Side-chain changes in a minibinder against ribosomal protein uL5

The target is bacterial large ribosomal subunit protein uL5: MLDDATYTPRLKTLYKDTIRGALKEEFGYKNEMQIPKLDKIVLNIGCGRAAVKDSKKAKSAQEDLTKIAGQKALTTVAKNSIAGFRVREGMPMGAKVTLRGERMYEFLDRLITIAMPRIRDFRGVSGTSFDGRGNYALGLKEHIVFPEIDFDKIDEAWGMDIVIATTANTDAEAKALLKAFNMPFNS

The starting minibinder has the sequence: DEELRKLAEKFKEFAKENKVNSESASAEDLRILFIYFFYLNGYDIAFSIYSDDEIKEQFNYFIKLAESR

The two are predicted to dock like this:
């Protein structure tokens, strides 16, 4: 049996070897615990009205998200009715998964280097989509930008929301962290 | 219903904390606000599937609902 416990994602190594030091220098952190790091990435695929007409759509979305994440995703159901978003309580909504650790770094690398360049008319991502608490959010119109998804074999192209949670205390720190990972901010 | 009105009240307060208003906010700004609010409140709604018009309409609806008595 091969010992592969030493494998480390490229971005995790980059963070440890380069990014931490650069952030410490830029912001003048005195305590190593103050240095921002990635916490988790939450992925949420939406089926919308398609799941109402065909209950198998949520399962299909879950299977696609599992391929993208490399980790089993969970199907989601609505907690409340929200008429304007065409959501009824108990309705299948899609799928979600939370990535941490090595899978988080692997996903971020694929997002930045492979998926984002495949976005139609891609011109960068917003540099202002932070929540004031060090979290960043973006939406993708179609999950087919990910290499794990075979366009010829999918049921439907799904929209996806991505939340990148960090330990940064300010938007400026979170942006610097993501920029150091080569997030292609357009401003 | 009353639970939705209470959620709308929380949403209005969240929008104020993030200094968002309907006159200056783009649909993208409002979409991101919805993503954060519903993420923080444990809802699994993907807002990338909605149009810019739907997002703006729902923002105004939530504000109106929060202000209703």

All structures and binding outcomes here are predictions from computed models, not measurements.

The first design makes the mutation A46S in the parent, meaning the best design so far, which here is the starting sequence. A46 lies in the binder loop between helices 2 and 3 and rests against strand residue N44 of the target. Target engagement is predicted to fall, and the mutant has no reliable bound pose. The site may be too tight for even an added hydroxyl.

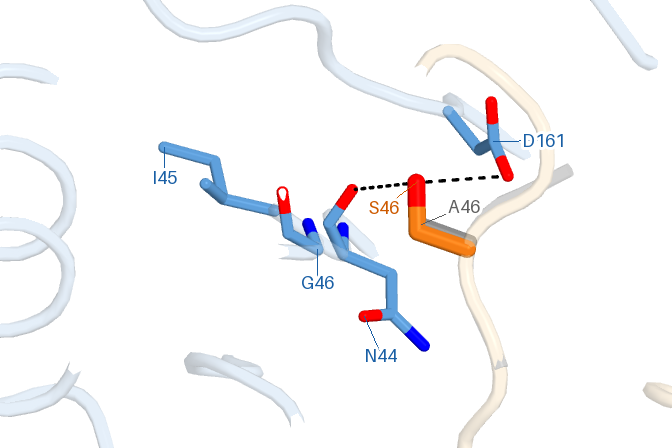
A46S is shown near target N44, I45, G46 and D161, with the old side chain gray, the new one orange and target residues blue. Each close-up shows one of several predicted models, with close polar atoms joined by dashes; the discussion ignores those that don't recur across predictions.

F14M changes a residue in binder helix 1 that makes no consistent contact with the target. This design is predicted to match the parent. Methionine only grazes target D131, and although binder Y36 gains backbone hydrogen bonds nearby, the position seems too peripheral for this hydrophobic exchange to matter. F14 is retained.

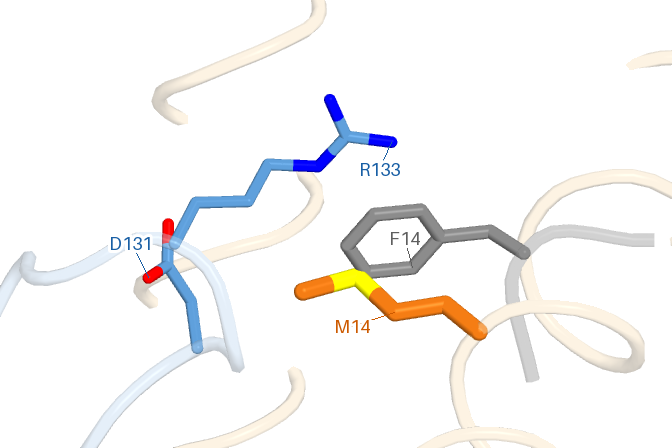
F14M is shown with target D131 and R133.

D44S alters a binder loop residue that lies against target T76 and forms a salt bridge with target K96. The predicted effect on binding is strongly detrimental, and no dependable pose emerges. Serine is short and uncharged, so loss of the pairing with lysine is a likely cause.

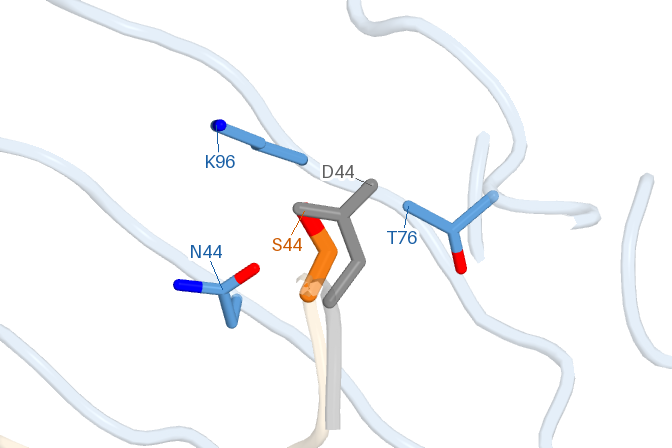
D44S is shown with target N44, T76 and K96.

I35F replaces an isoleucine in binder helix 2 that packs against target strand residue D161. The prediction is a large regression from the parent, with no well-defined complex. A rigid aromatic ring probably needs more room than lies between this helix and the target's strands.

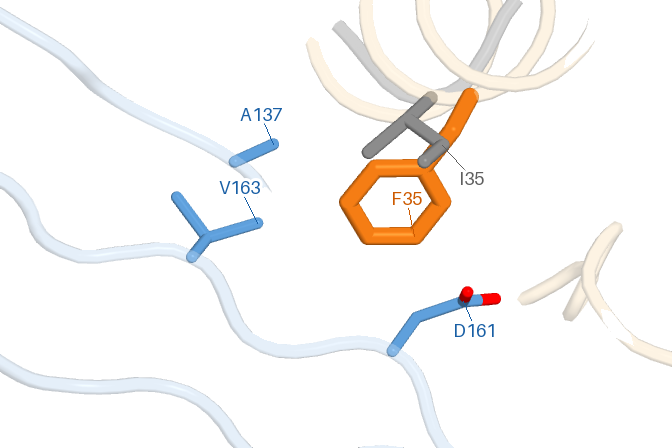
I35F is shown with target A137, D161 and V163.

I49Q changes a binder loop residue that sits against target G46 and G159. The binding outlook is predicted to be positive. Glutamine stays against G46 and forms a hydrogen bond to the backbone of target G48. Glycines leave the main chain accessible, which plausibly suits an amide better than a hydrocarbon. Elsewhere, binder L4 and Y61 gain contacts with target I82 and G84, while backbone hydrogen bonds come and go. This design becomes the parent.

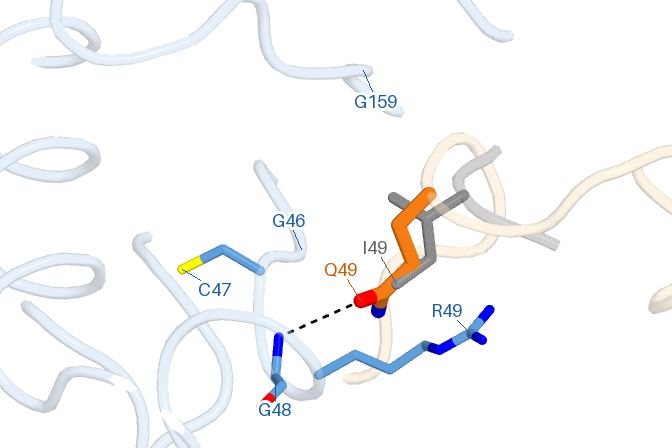
I49Q is shown with target G46, C47, G48, R49 and G159.

F38L acts on binder helix 2, where F38 packs against I82 in a target loop. The model predicts severely impaired binding. Leucine makes no lasting contact with the target, and binder residues Y36 and D44 each lose a backbone hydrogen bond. Leucine is hydrophobic but apparently too short to bridge the gap to I82.

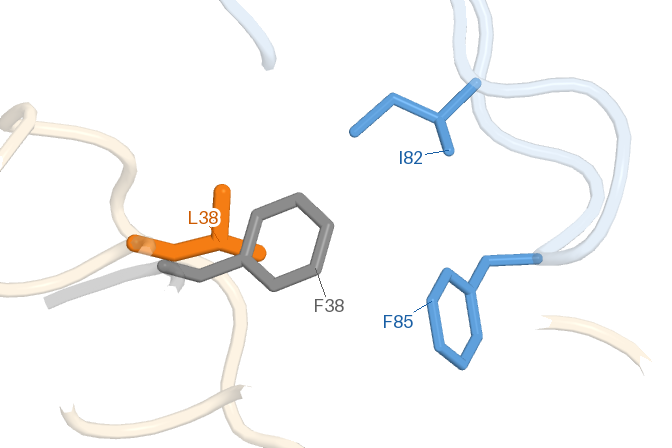
F38L is shown with target I82 and F85.

I35W puts tryptophan in place of the binder isoleucine that rests on target D161. Predicted engagement drops sharply, and the model cannot place the binder with confidence. Both aromatic replacements behave alike, supporting the inference that position 35 has little spare room.

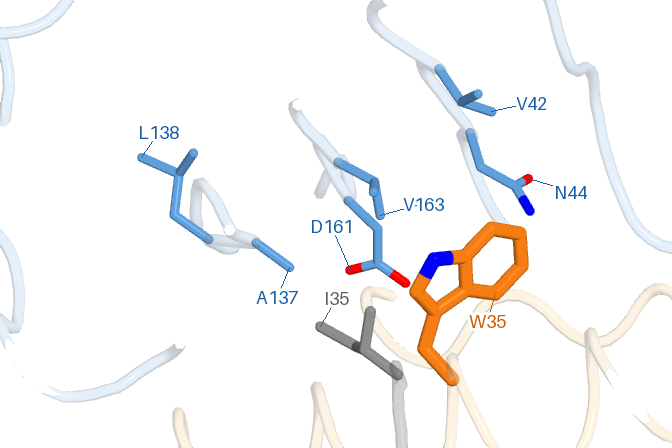
I35W is shown with target V42, N44, A137, L138, D161 and V163.

F38W enlarges the binder ring that contacts target I82. The binder carrying it is predicted to underperform the parent. Tryptophan still reaches I82, but binder D44 loses its packing against target K96. Keeping the I82 contact may explain why the penalty is smaller than with leucine, while the extra bulk may disturb the neighboring loop.

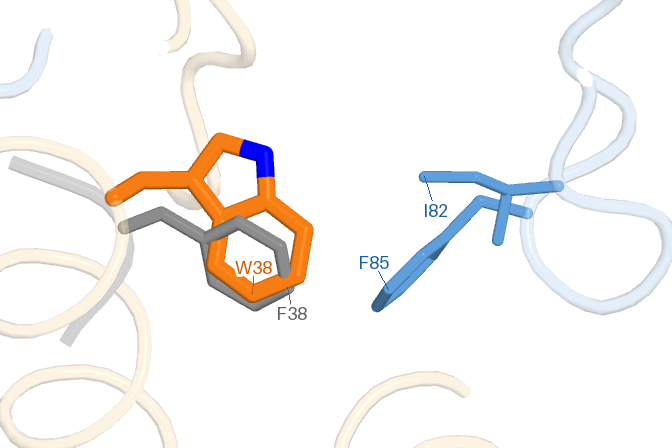
F38W is shown with target I82 and F85.

F34I changes a phenylalanine in binder helix 2 that lies against target loop residue F85. Its effect on predicted binding is highly unfavorable. Isoleucine still touches F85, and the backbone hydrogen bond from binder D44 to target N44 disappears. These modest changes do not fully explain so large a loss, though a branched side chain may be a poor substitute for ring-to-ring packing.

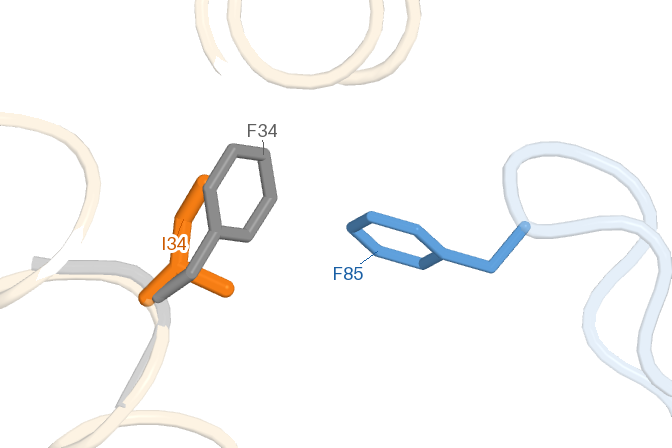
F34I is shown with target F85.

D44E lengthens the acidic binder residue that packs against target T76 and K96, pairs with the charge of K96 and makes a backbone hydrogen bond to target N44. The design is a predicted step back from the parent. Glutamate keeps all these interactions, so the contacts alone do not account for the decline. Its milder penalty compared with serine suggests that charge matters most, with the shorter aspartate fitting better.

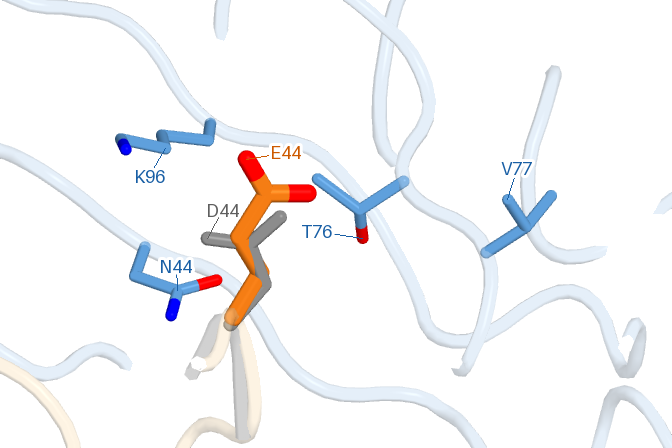
D44E is shown with target N44, T76, V77 and K96.

A46I replaces the binder alanine that, in the current parent, nestles against target N44, I45 and D161. The computed outlook for binding is strongly negative, and no credible pose is found. Polar serine and hydrophobic isoleucine are both disfavored, the larger one more so, which points to size as the probable constraint.

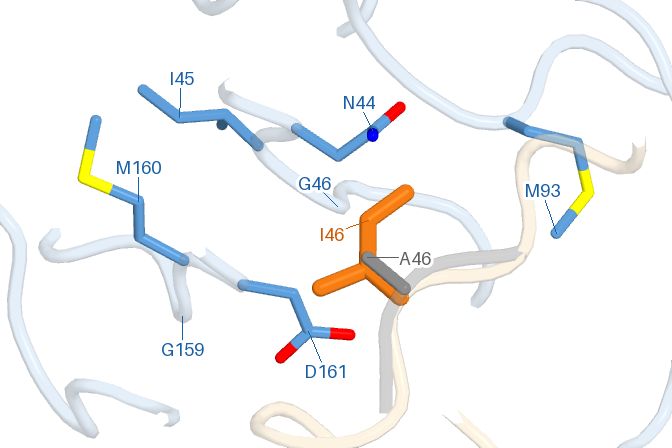
A46I is shown with target N44, I45, G46, M93, G159, M160 and D161.

L40M changes a residue in binder helix 2 that only brushes target D131. The model predicts essentially unaltered binding. Methionine makes a similarly faint contact with target R133. Binder D52 gains a salt bridge to target K141 and binder Y36 loses a hydrogen bond, with no net benefit. Position 40 appears to lie at the rim of the interface, and leucine stays.

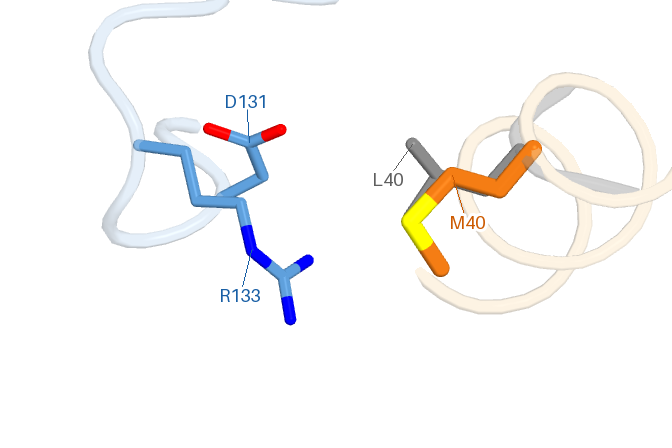
L40M is shown with target D131 and R133.

F38R introduces a positive charge where the binder's phenyl ring meets target I82. Target engagement is predicted to be reduced. Arginine turns instead to target N44, forming a hydrogen bond, and makes a salt bridge with target D161. Packing around the target loop is rearranged, with binder F37 and I45 gaining contacts and L4, Y43 and Y50 losing them. The new polar bonds apparently compensate only partly for the lost fit against I82.

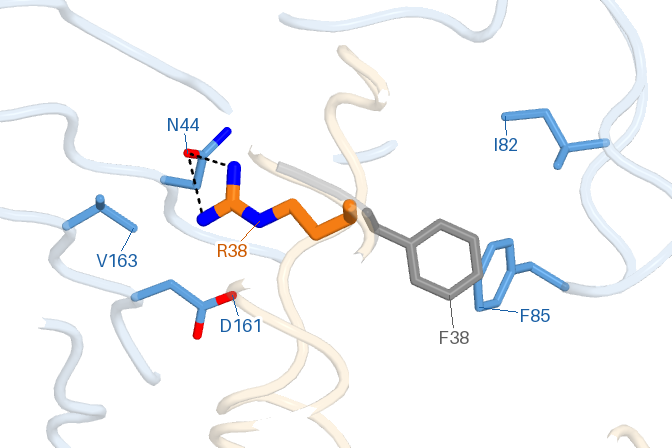
F38R is shown with target N44, I82, F85, D161 and V163.

L4V shortens a residue in binder helix 1 that touches target I82. This design is expected to bind about as well as the parent. Valine preserves the contact, suggesting that either aliphatic side chain is adequate here. The mutation is not carried forward.

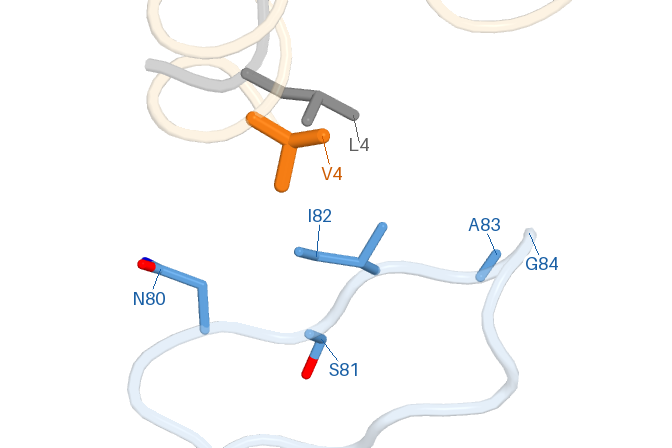
L4V is shown with target N80, S81, I82, A83 and G84.

S48Y replaces a binder loop serine that packs against target G159 and M160 and hydrogen-bonds to the M160 backbone and to D161. The predicted effect on binding is favorable. Tyrosine gives up the serine's side-chain hydrogen bonds but keeps the backbone bond to D161, and its contacts extend across target L138, G139 and L140. Covering this broader surface probably outweighs the lost polar interactions. The new parent carries I49Q and S48Y.

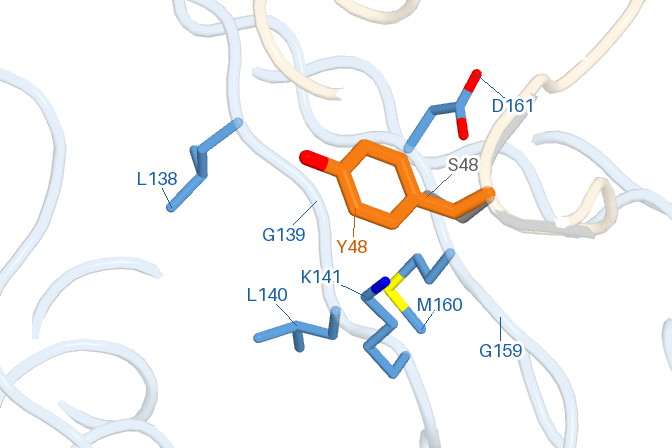
S48Y is shown with target L138, G139, L140, K141, G159, M160 and D161.

Y36L changes a tyrosine in binder helix 2 that packs against target S129, F130, D131 and N135 through A137, with hydrogen bonds to the backbone in this region. The design is a predicted improvement on the parent. Leucine loses the hydrogen bonds and touches only D131, N135 and A137. However, binder F14 now packs against target D131, binder E17 forms a salt bridge with target R133, and binder I32 reaches target L138, although Y48 and F62 each lose a contact. The smaller side chain may let helices 1 and 2 settle closer to the target. Y36L joins the parent.

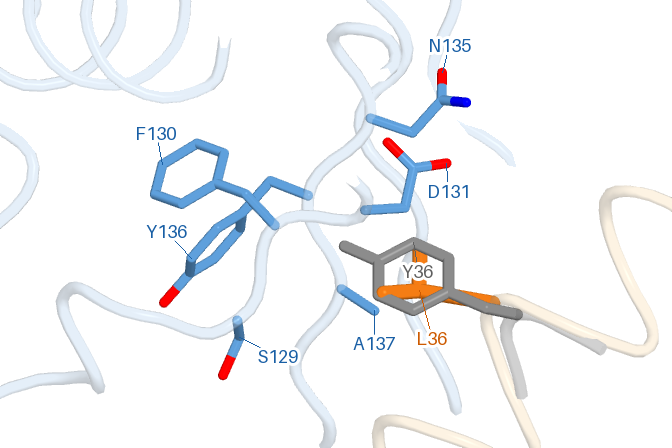
Y36L is shown with target S129, F130, D131, N135, Y136 and A137.

Y50P substitutes proline for a binder loop tyrosine that rests on target F85. The modeled outlook for binding is very poor. Proline makes no stable contact and the binder shifts, with its F38 moving from target I82 to F85 and its I35 leaving target A137. Either the missing ring or proline's constraint on the loop backbone could be responsible.

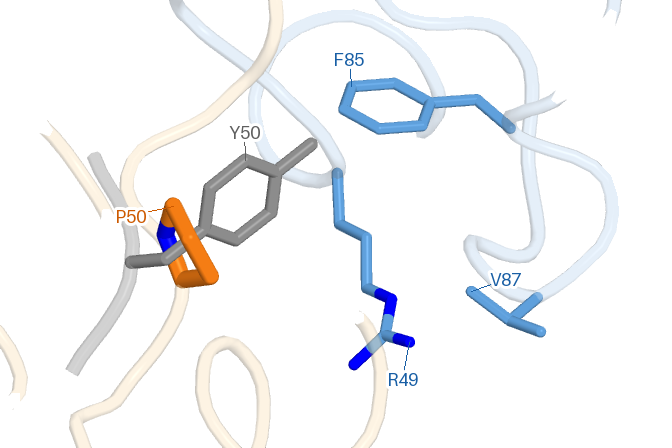
Y50P is shown with target R49, F85 and V87.

F62L changes a residue in binder helix 3 that now packs against target F85. The model predicts little change in binding. Leucine loses the contact, which suggests that this ring is dispensable while binder F34, F47 and Y50 are available to cover F85. The parent keeps F62.

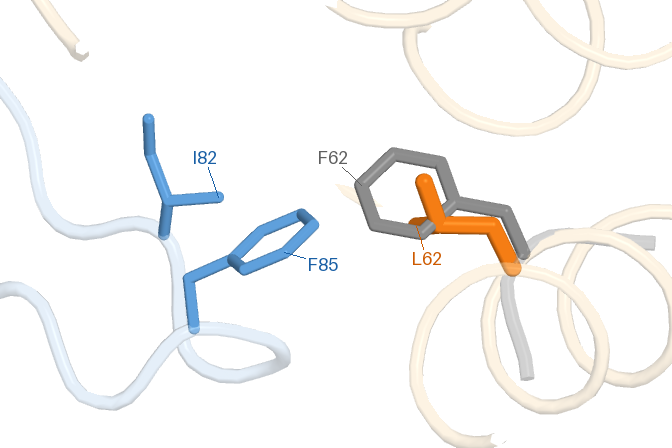
F62L is shown with target I82 and F85.

The best design overall combines I49Q, S48Y and Y36L. It has a confidently modeled interface and is predicted to bind far better than the starting design. Its sequence is: DEELRKLAEKFKEFAKENKVNSESASAEDLRILFILFFYLNGYDIAFYQYSDDEIKEQFNYFIKLAESR

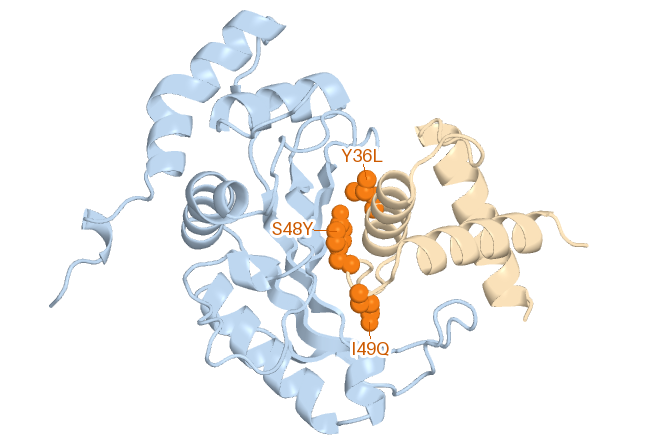
The whole final complex is shown with the target pale blue, the binder pale orange and the side chains that differ from the start as orange spheres.

The predictions favor a binder that holds this target mainly through helix 2 and the following loop. Against the target's hydrophobic I82 and F85, they favor phenylalanine at binder positions 38 and 34 and tyrosine at 50. Against the target's strands, they favor compact residues, isoleucine at binder position 35 and alanine at 46, with aspartate at 44 to pair with target K96. A broad ring at binder position 48 suits the surface around target G139 and L140, and an amide at 49 suits the backbone of target G48. At binder position 36, leucine is preferred to tyrosine despite making fewer contacts of its own.

The changes predicted to weaken binding, and so best avoided, are aromatic bulk at binder position 35, enlargement at 46, a neutral or longer side chain at 44, the tested replacements of the rings at 34 and 38, and proline at 50. Binder positions 4, 14, 40 and 62 tolerate the hydrophobic exchanges tried, with no predicted gain.